# Reading a Binder Interface, One Variant at a Time

Target, a type II toxin-antitoxin system toxin of the RelE/ParE family from Eggerthellaceae (possibly one domain of it): MNTDFSICVTDAFDDDLRDVLSYLMVDCGSPNAAERMVRAVDRAKELLTCSPFMNAVSSRPRWLGRSYREHYVLKYVIVYRIDGEVVWFLRLFHQTQLYERFVTEWAGSK

Starting binder, a 70-residue minibinder: SNEEMRAFVKQVAAQGASQFITFLNILLKAVDDPKQKEELESIKGKAEKGFDNDTEQLVEELVDFLIKYQ

In silico complex, binder last:
């Protein structure tokens, strides 16, 4: 098996992660939850370096543009794509944000 | 597409009853029509009573709802 995929993160992903960690540390007062989140993201990077195709391509809204994939981490979702031998982490959402976006698009088609 | 909608609902259901009910609550907040609310509450009630035994049926009921009112 070829394990030469590299991970790159976008500025948007870094901003999303910063917001999540700030929320957990400050608003929830839970440094333990923030530490678990950091470790879970690190484990996701290790896993997707080796098995980037393990998650099916998502058919979600076209506003993300190209085909993307989703990897669940605790109650969050890493949105990523594979471009050549690079796995690009694009966004980090709480999973209920994906439900809300789905519902908004479903309801707002009119 | 309808296939994409079904795949999404299946993914939510695969995460368990709690997430399926969370999704239904979000839908309930987005829907104003009393008949649509009643249909969603019926699905939610069934999920609260026996999600594990009825998962496939509940997924199909919710998918049918979403297709019907899209």
């Amino acid at each position: 098996m070829n394990t030469d995929f590299s991970i790159c993160v976008t500025d948007a992903f870094d901003d999303d992660l910063r917001d999540v960690l700030s929320y957990l540390m400050v608003d929830c007062g839970s440094p333990n939850a923030a530490e678990r989140m950091v470790r879970a993201v690190d484990r996701a990077k290790e896993l997707l370096t080796c098995s980037p195709f393990m998650n099916a391509v998502s058919s979600r809204p076209r506003w993300l543009g190209r085909s993307y994939r989703e990897h669940y981490v605790l109650k969050y979702v890493i949105v990523y794509r594979i471009d050549g031998e690079v796995v690009w982490f694009l966004r980090l959402f709480h999973q209920t944000q994906l439900y809300e976006r789905f519902v908004t698009e479903w309801a707002g088609s009119k | 597409s309808n296939e994409e909608m079904r795949a999404f609902v299946k993914q939510v259901a695969a995460q368990g009853a709690s997430q399926f009910i969370t999704f239904l609550n979000i839908l309930l907040k987005a829907v104003d029509d009393p008949k649509q609310k009643e249909e969603l509450e019926s699905i939610k009630g069934k999920a609260e009573k026996g999600f594990d035994n009825d998962t496939e049926q509940l997924v199909e009921e919710l998918v049918d709802f979403l297709i019907k009112y899209q």

Everything said here about structure and binding comes from computed predictions; none of it has been measured.

The binding site is largely a helical surface of the target, running from Gln95 through Tyr99, Phe102 and Val103 to Trp106. Beside it lie strand residues Glu70, Tyr72 and Val77, and a loop holding Ser58, Ser59 and Arg60. In the starting model, binder helix 1 reaches the loop, Tyr72 and part of the helical surface. Helix 2 lies along Tyr99, Phe102 and Val103, and helix 4 covers Trp106.

Each variant below is compared with the best design so far. A variant predicted to be better takes over that role, and all its edits carry forward; otherwise its edits are dropped.

## 1. Q11K

Q: Gln11, on binder helix 1, rests against the target's Tyr72. Could Q11K boost the avidity of the binder for the target?

A: Yes, it is predicted to boost binding. Lys11 is modelled in a salt bridge with the target's Glu70 and a hydrogen bond to Ser58. The likely reason is charge: a positive side chain now faces a negative one. Q11K carries forward.

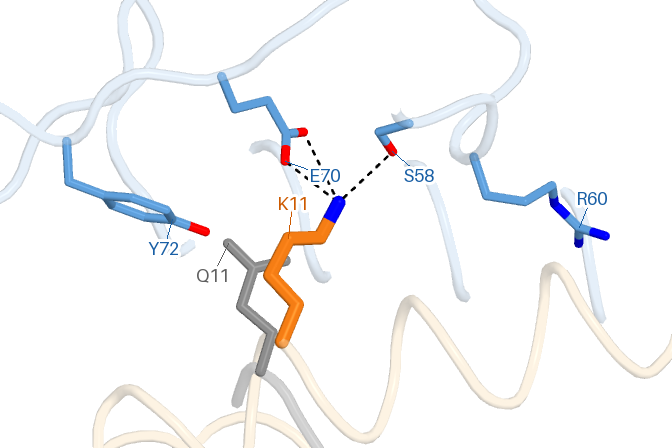
The edit Q11K with target residues Ser58, Arg60, Glu70 and Tyr72; the old side chain is gray, the new one orange and the target's residues blue. The close-ups each come from a single predicted structure, whose polar contacts are dashed; the text follows the consensus of the predictions, so the two can differ.

## 2. F23I/F65Y/Y69N

Q: Phe23, on helix 2, packs against the target's Tyr99, Phe102 and Val103. On helix 4, Phe65 covers Trp106, while Tyr69 only grazes Trp106 and Lys110. Would you expect F23I/F65Y/Y69N to loosen this binder's hold on the target?

A: Yes, the predicted hold loosens greatly. Ile23 keeps Tyr99 and Phe102 but loses Val103, whereas Tyr65 and Asn69 touch what their predecessors did. The smaller, non-aromatic Ile23 may be part of the problem, but the three edits came together and can't be separated. The best design so far stays.

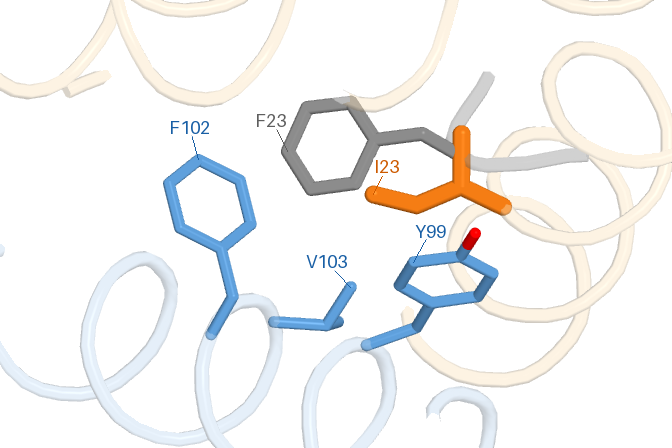
The edit F23I with target residues Tyr99, Phe102 and Val103.

## 3. F8L

Q: Phe8, on helix 1, packs against the target's Tyr99 and Phe102. Does F8L compromise recognition of the target?

A: Yes, recognition is predicted to be compromised. Leu8 still meets Phe102 but no longer Tyr99. With only one edit, the link is fairly direct: leucine is smaller and has no aromatic ring, so it probably covers less of this aromatic patch. F8L is dropped.

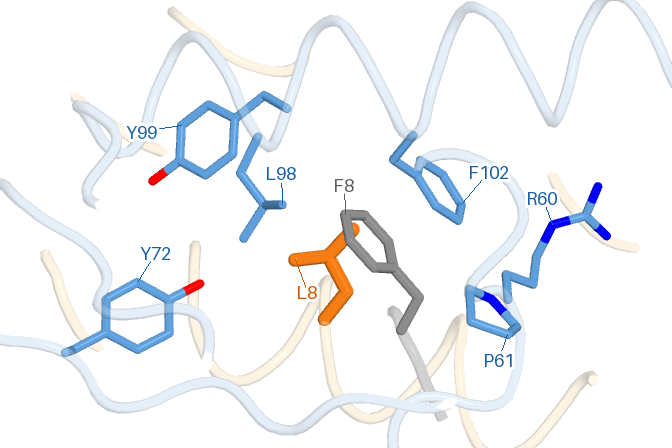
The edit F8L with target residues Arg60, Pro61, Tyr72, Leu98, Tyr99 and Phe102.

## 4. E4A

Q: Glu4, near the start of helix 1, hydrogen-bonds to the target's Ser59, lies against Arg60 and forms a salt bridge with Arg62. Describe how the E4A variant binds the target compared with the best design so far.

A: It is predicted to bind more weakly than the reference. Ala4 rests on Ser59 and makes none of the polar contacts. Alanine has no charge to offer a loop rich in arginine, which is the probable cost. Glu4 stays.

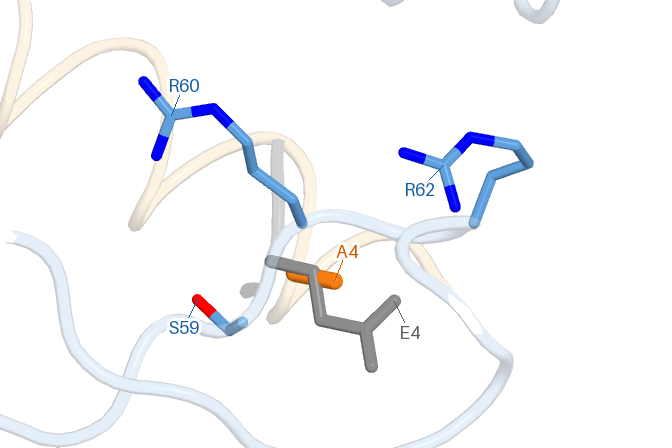
The edit E4A with target residues Ser59, Arg60 and Arg62.

## 5. E4F/V12R/I26R

Q: Glu4 holds the same polar contacts as before. Val12, on helix 1, packs against the target's Tyr99, and Ile26, on helix 2, against Tyr99, Glu100 and Val103. Does binding survive E4F/V12R/I26R intact?

A: No, it is expected to weaken severely. The model no longer places this binder on the target with any confidence, so there are no new contacts to trust. Two arginines replacing nonpolar side chains probably bring charge where packing was needed, though the share of each edit is unknown. All three are dropped.

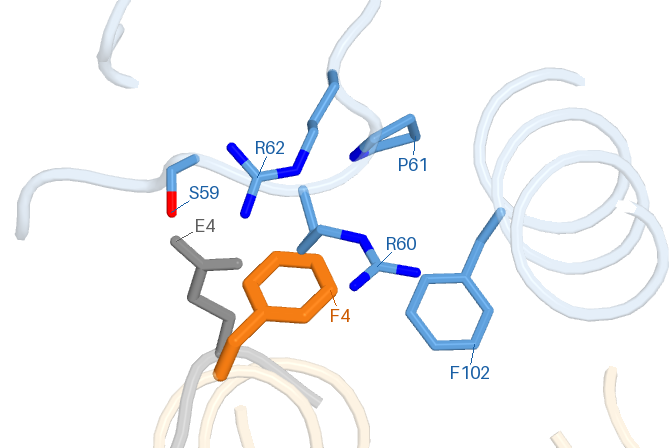
The edit E4F, with the variant laid onto the earlier design's pose, and target residues Ser59, Arg60, Pro61, Arg62 and Phe102.

## 6. Q15H/Q19E/F23I

Q: Gln15, on helix 1, packs against the target's Tyr72. Gln19, on helix 2, hydrogen-bonds to Gln95 and Tyr99, and Phe23 packs against Tyr99, Phe102 and Val103. If it isn't too much trouble, could you let me know whether Q15H/Q19E/F23I is likely to hurt the interaction with the target?

A: Yes, it is predicted to hurt it badly. His15 still meets Tyr72 and Glu19 keeps both hydrogen bonds, but Ile23 again loses Val103. That loss of aromatic bulk is a reasonable suspect, not a proven one, since F23I has not been tried alone. The best design so far is unchanged.

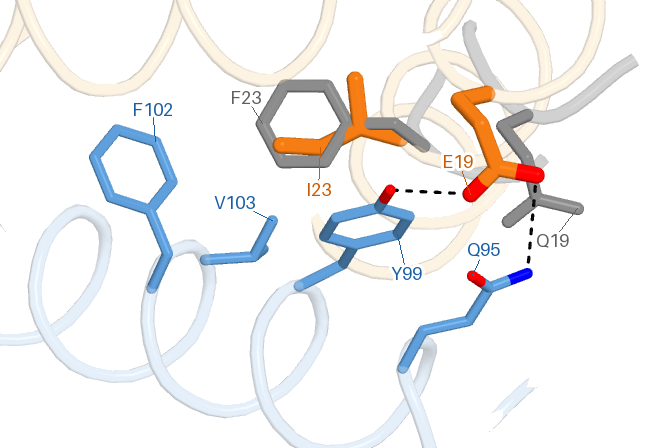
The edits Q19E and F23I with target residues Gln95, Tyr99, Phe102 and Val103.

## 7. Q15L/F65W/Q70L

Q: Gln15 packs against the target's Tyr72 and Phe65 against Trp106. Gln70, at the binder's tail end, skims Trp106, Ser109 and Lys110. Could Q15L/F65W/Q70L boost the avidity of the binder for the target?

A: No, the prediction is for much weaker binding. Leu15 makes only glancing contact with Tyr72, Gln95 and Tyr99. Trp65 still covers Trp106, and Leu70 skims the same residues as before. Elsewhere, Gln19 loses its hydrogen bond to Gln95. These changes seem too modest to explain so large a drop. The edits are dropped.

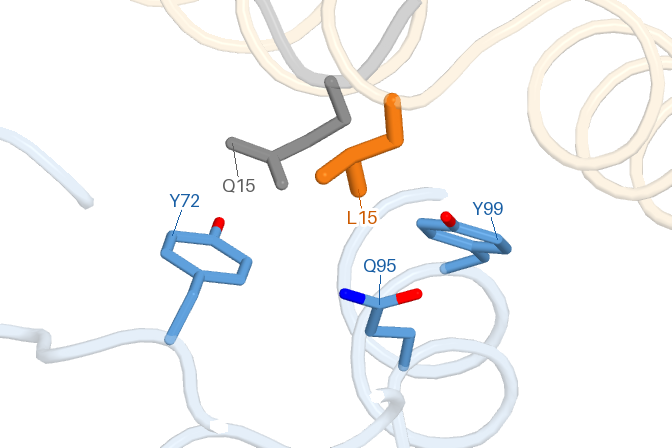
The edit Q15L with target residues Tyr72, Gln95 and Tyr99.

## 8. M5I/K11M/G50D

Q: Met5, on helix 1, brushes the target's Phe102 and Trp106. Lys11 pairs with Glu70 and hydrogen-bonds to Ser58, while Gly50, in a loop, has no steady contact with the target. Would you expect M5I/K11M/G50D to loosen this binder's hold on the target?

A: Yes, it is predicted to loosen. Ile5 brushes only Phe102, Met11 packs against Tyr72, and Asp50 has no steady contact either. Methionine is uncharged and cannot pair with Glu70, which may account for some of the loss. The edits are dropped, so Lys11 stays.

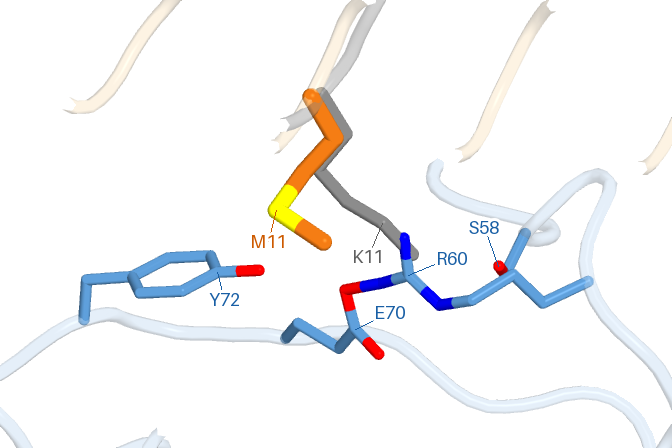
The edit K11M with target residues Ser58, Arg60, Glu70 and Tyr72.

## 9. Q15W/S18E/Q19P

Q: Gln15 packs against the target's Tyr72. Ser18, at the start of helix 2, has no steady contact, and its neighbor Gln19 hydrogen-bonds to Gln95 and Tyr99. Does Q15W/S18E/Q19P compromise recognition of the target?

A: No, recognition is predicted to improve. Trp15 spreads over Tyr72, Val77, Leu98 and Tyr99. Glu18 hydrogen-bonds to Tyr72 and Gln95, and Pro19 packs against Tyr72. Tryptophan's large aromatic surface probably helps, though the trio can't be divided. All three edits carry forward.

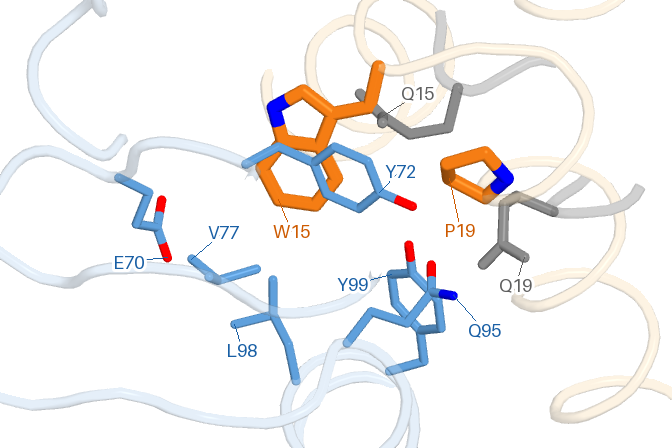
The edits Q15W and Q19P with target residues Glu70, Tyr72, Val77, Gln95, Leu98 and Tyr99.

## 10. F8W/A30V/E39I

Q: Phe8 packs against the target's Leu98, Tyr99 and Phe102. Ala30, on helix 2, just grazes Val103, and Glu39, on helix 3, has no steady contact. Describe how the F8W/A30V/E39I variant binds the target compared with the best design so far.

A: It is predicted to bind more tightly than the reference. Trp8 packs against Arg60, Tyr99 and Phe102, and its side chain hydrogen-bonds to the backbone of Arg60. Val30 packs against Val103, while Ile39 still has no steady contact. Larger nonpolar side chains at 8 and 30 plausibly cover more surface, but credit stays shared. All three edits carry forward.

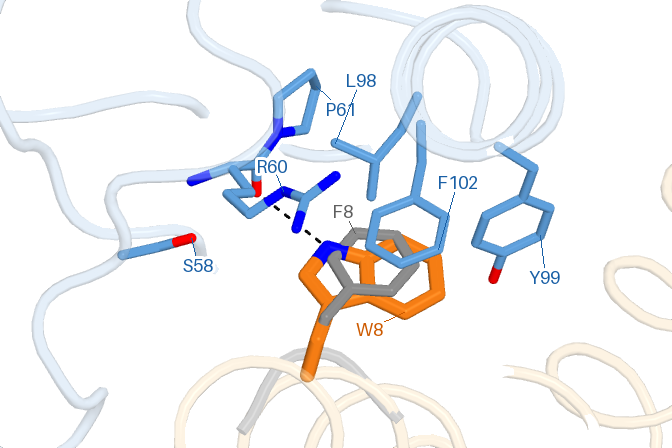
The edit F8W with target residues Ser58, Arg60, Pro61, Leu98, Tyr99 and Phe102.

## 11. W8M/V12M/P19E

Q: Trp8 holds the contacts just described, Val12 packs against the target's Tyr99, and Pro19 against Tyr72. Does binding survive W8M/V12M/P19E intact?

A: No, it is predicted to weaken drastically. Met8 keeps only Phe102, and Met12 still meets Tyr99. Glu19 gains a salt bridge with Lys75 and a hydrogen bond to Tyr99, yet the variant falls far behind. Losing tryptophan's aromatic surface at 8 may outweigh those gains, though the edits were not tested apart. They are dropped.

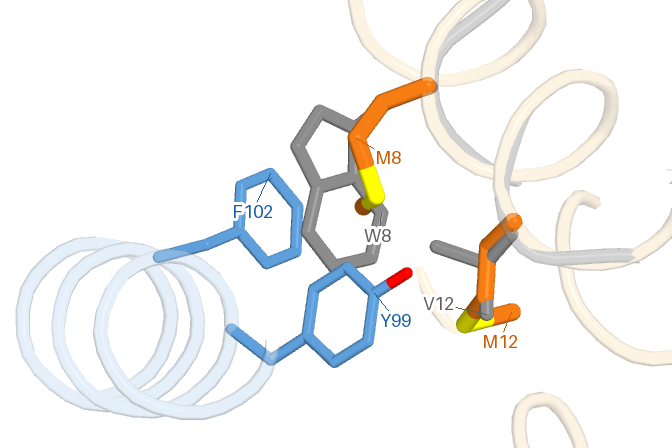
The edits W8M and V12M, with the old binder laid onto the new pose, and target residues Tyr99 and Phe102.

## 12. K11E/W15F/L27N

Q: Lys11 pairs with the target's Glu70 and hydrogen-bonds to Ser58. Trp15 covers Tyr72, Val77, Leu98 and Tyr99, and Leu27, on helix 2, packs against Val103 and Trp106. If it isn't too much trouble, could you let me know whether K11E/W15F/L27N is likely to hurt the interaction with the target?

A: Yes, it is predicted to hurt it severely. The computed placement is too uncertain to yield reliable contacts. One plausible factor is that Glu11 would bring a negative charge toward the negative Glu70, but the edits at 15 and 27 may matter too. The best design so far stays.

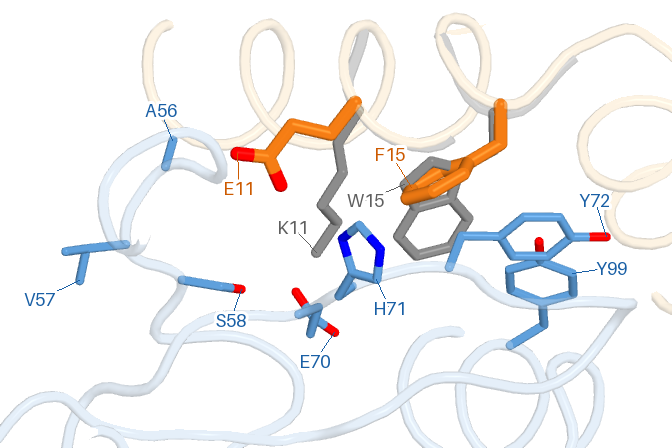
The edits W15F and K11E, with the variant laid onto the earlier design's pose, and target residues Ala56, Val57, Ser58, Glu70, His71, Tyr72 and Tyr99.

## 13. K11E/E18S/P19D

Q: Lys11 pairs with the target's Glu70, Glu18 hydrogen-bonds to Gln95, and Pro19 packs against Tyr72. Could K11E/E18S/P19D boost the avidity of the binder for the target?

A: No, binding is predicted to be far weaker. Glu11 finds a salt bridge with Arg60 and a hydrogen bond to Tyr72. Asp19 pairs with Lys75 and hydrogen-bonds to Gln95 and Tyr99, while Ser18 touches nothing steadily. Trp8 loses its hydrogen bond to Arg60, and Trp15 its contacts with Val77 and Tyr99. The new charge pairs apparently don't repay what is lost. The edits are dropped.

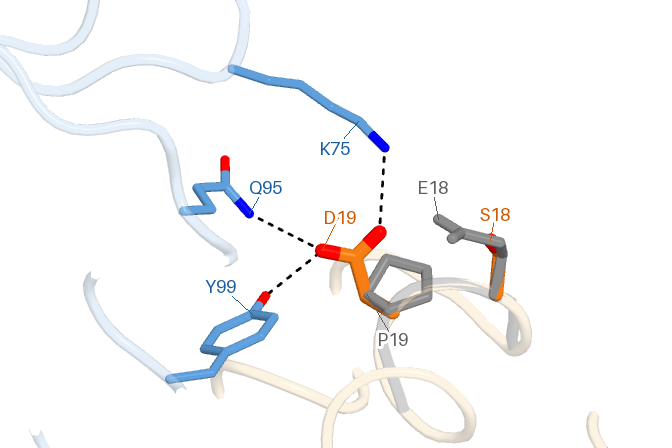
The edits P19D and E18S, with the old binder laid onto the new pose, and target residues Lys75, Gln95 and Tyr99.

## 14. T22E

Q: Thr22, on helix 2, packs against the target's Gln95 and Tyr99. Would you expect T22E to loosen this binder's hold on the target?

A: Yes, it is predicted to loosen. Glu22 lies against Thr96 and Tyr99 and leaves Gln95. It brings a negative charge but finds no positive partner, a likely penalty. Thr22 stays.

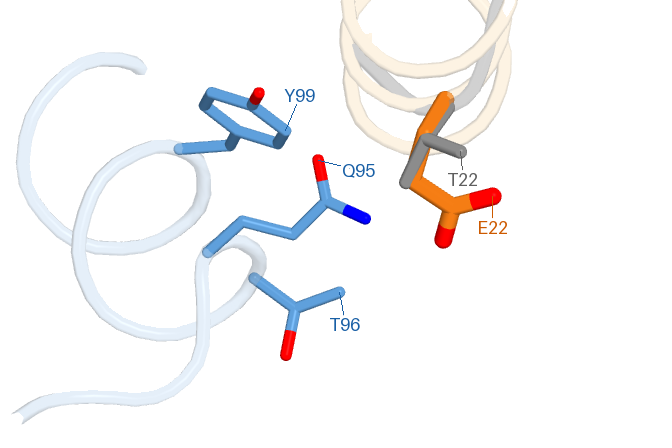
The edit T22E with target residues Gln95, Thr96 and Tyr99.

## 15. Y69A

Q: Tyr69, on helix 4, hydrogen-bonds to the target's Lys110 through its own backbone. Does Y69A compromise recognition of the target?

A: No, recognition is predicted to be about the same. Ala69 loses that hydrogen bond but packs against Trp106. The tyrosine ring had no notable contact of its own, which may be why losing it costs little. With no gain, Tyr69 stays.

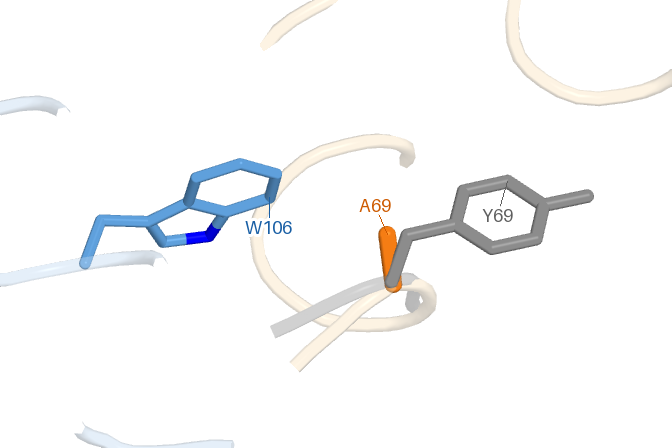
The edit Y69A with target residue Trp106.

## 16. F65V

Q: Phe65, on helix 4, packs against the target's Trp106. Describe how the F65V variant binds the target compared with the best design so far.

A: It is predicted to bind more weakly than the reference. Val65 has no steady contact with the target. Being smaller and non-aromatic, it probably leaves Trp106 less well covered. Phe65 stays.

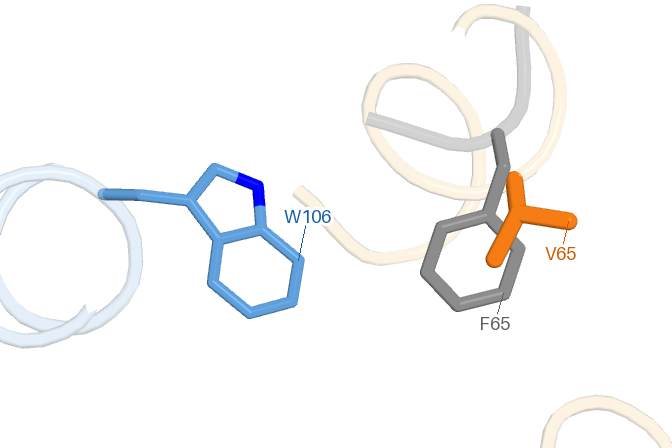
The edit F65V with target residue Trp106.

## 17. K11Y/E18Q/L66I

Q: Lys11 pairs with the target's Glu70 and Glu18 hydrogen-bonds to Gln95. Leu66, on helix 4, packs against Trp106 and hydrogen-bonds to it through its own backbone. Does binding survive K11Y/E18Q/L66I intact?

A: No, it is predicted to weaken greatly. Again the model gives no trustworthy placement, so new contacts can't be read. Tyr11 has no positive charge to offer Glu70, one possible reason among three entangled edits. All are dropped.

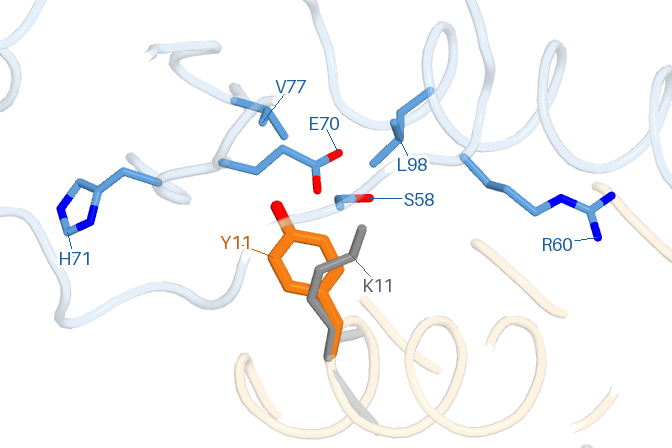
The edit K11Y, with the variant laid onto the earlier design's pose, and target residues Ser58, Arg60, Glu70, His71, Val77 and Leu98.

## 18. K11R/L27F/L66I

Q: Lys11 and Leu66 hold the contacts just described, and Leu27 packs against the target's Val103 and Trp106. If it isn't too much trouble, could you let me know whether K11R/L27F/L66I is likely to hurt the interaction with the target?

A: Yes, it is predicted to hurt it a great deal. Yet Arg11 keeps both the salt bridge and the hydrogen bond, Phe27 adds Phe102, and Ile66 keeps its backbone hydrogen bond while shifting its packing to Phe102. Small losses appear at Trp15, Pro19 and Thr22, but the contacts don't really explain the size of the drop. The edits are dropped.

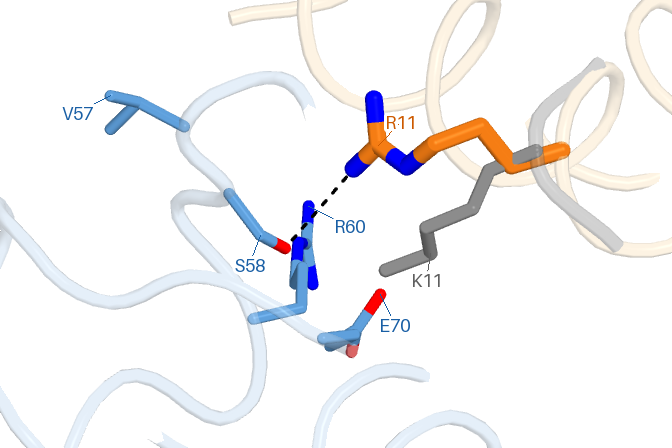
The edit K11R with target residues Val57, Ser58, Arg60 and Glu70.

## The final design

The best design overall is the variant from section 10. It combines Q11K, Q15W/S18E/Q19P and F8W/A30V/E39I, and is predicted to bind far better than the starting binder.

Final binder: SNEEMRAWVKKVAAWGAEPFITFLNILLKVVDDPKQKEILESIKGKAEKGFDNDTEQLVEELVDFLIKYQ

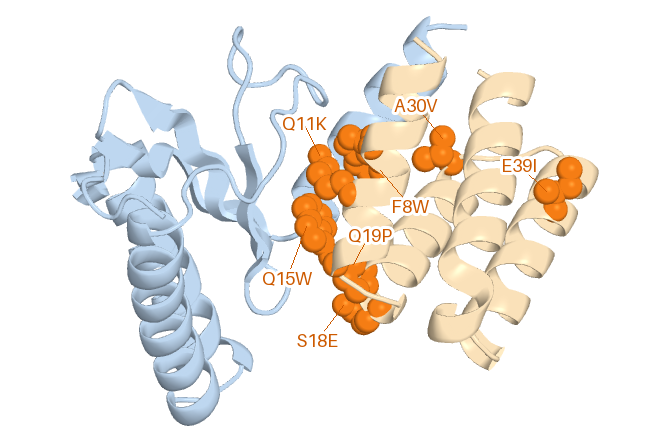
The whole final complex, with the target in pale blue, the binder in pale orange and the side chains that differ from the start as orange spheres.

## What this target wants from a binder

The predictions favor broad, mostly nonpolar cover over the target's Tyr99, Phe102, Val103 and Trp106, with polar contacts at the edge.

On helix 1, position 8 favors a large aromatic: leucine did worse alone, and tryptophan arrived in a winning trio. Tryptophan at 15 also came with a winning group, and glutamine, its predecessor, reached less of the target. Position 11 favors lysine facing Glu70, the clearest single gain. Methionine, glutamate, tyrosine and even arginine there all appeared in losing groups, so charge alone may not be enough. At position 4, glutamate suited the arginine-bearing loop better than alanine when tested in an early design.

On helix 2, the predictions favor keeping Thr22 over glutamate. Phe23, Ile26 and Leu27 look worth keeping as nonpolar packers, though their replacements were tried only in groups. Proline at 19 belongs to the best design; acidic residues there made polar contacts but never came in a winning group.

On helix 4, Phe65 should keep covering Trp106, since valine did worse alone. Position 69 looks tolerant, at least of alanine.

What to avoid, then, is shrinking the aromatics that face the helical surface, placing charge among packing contacts without a partner, and counting a new salt bridge as a gain before checking what it displaces.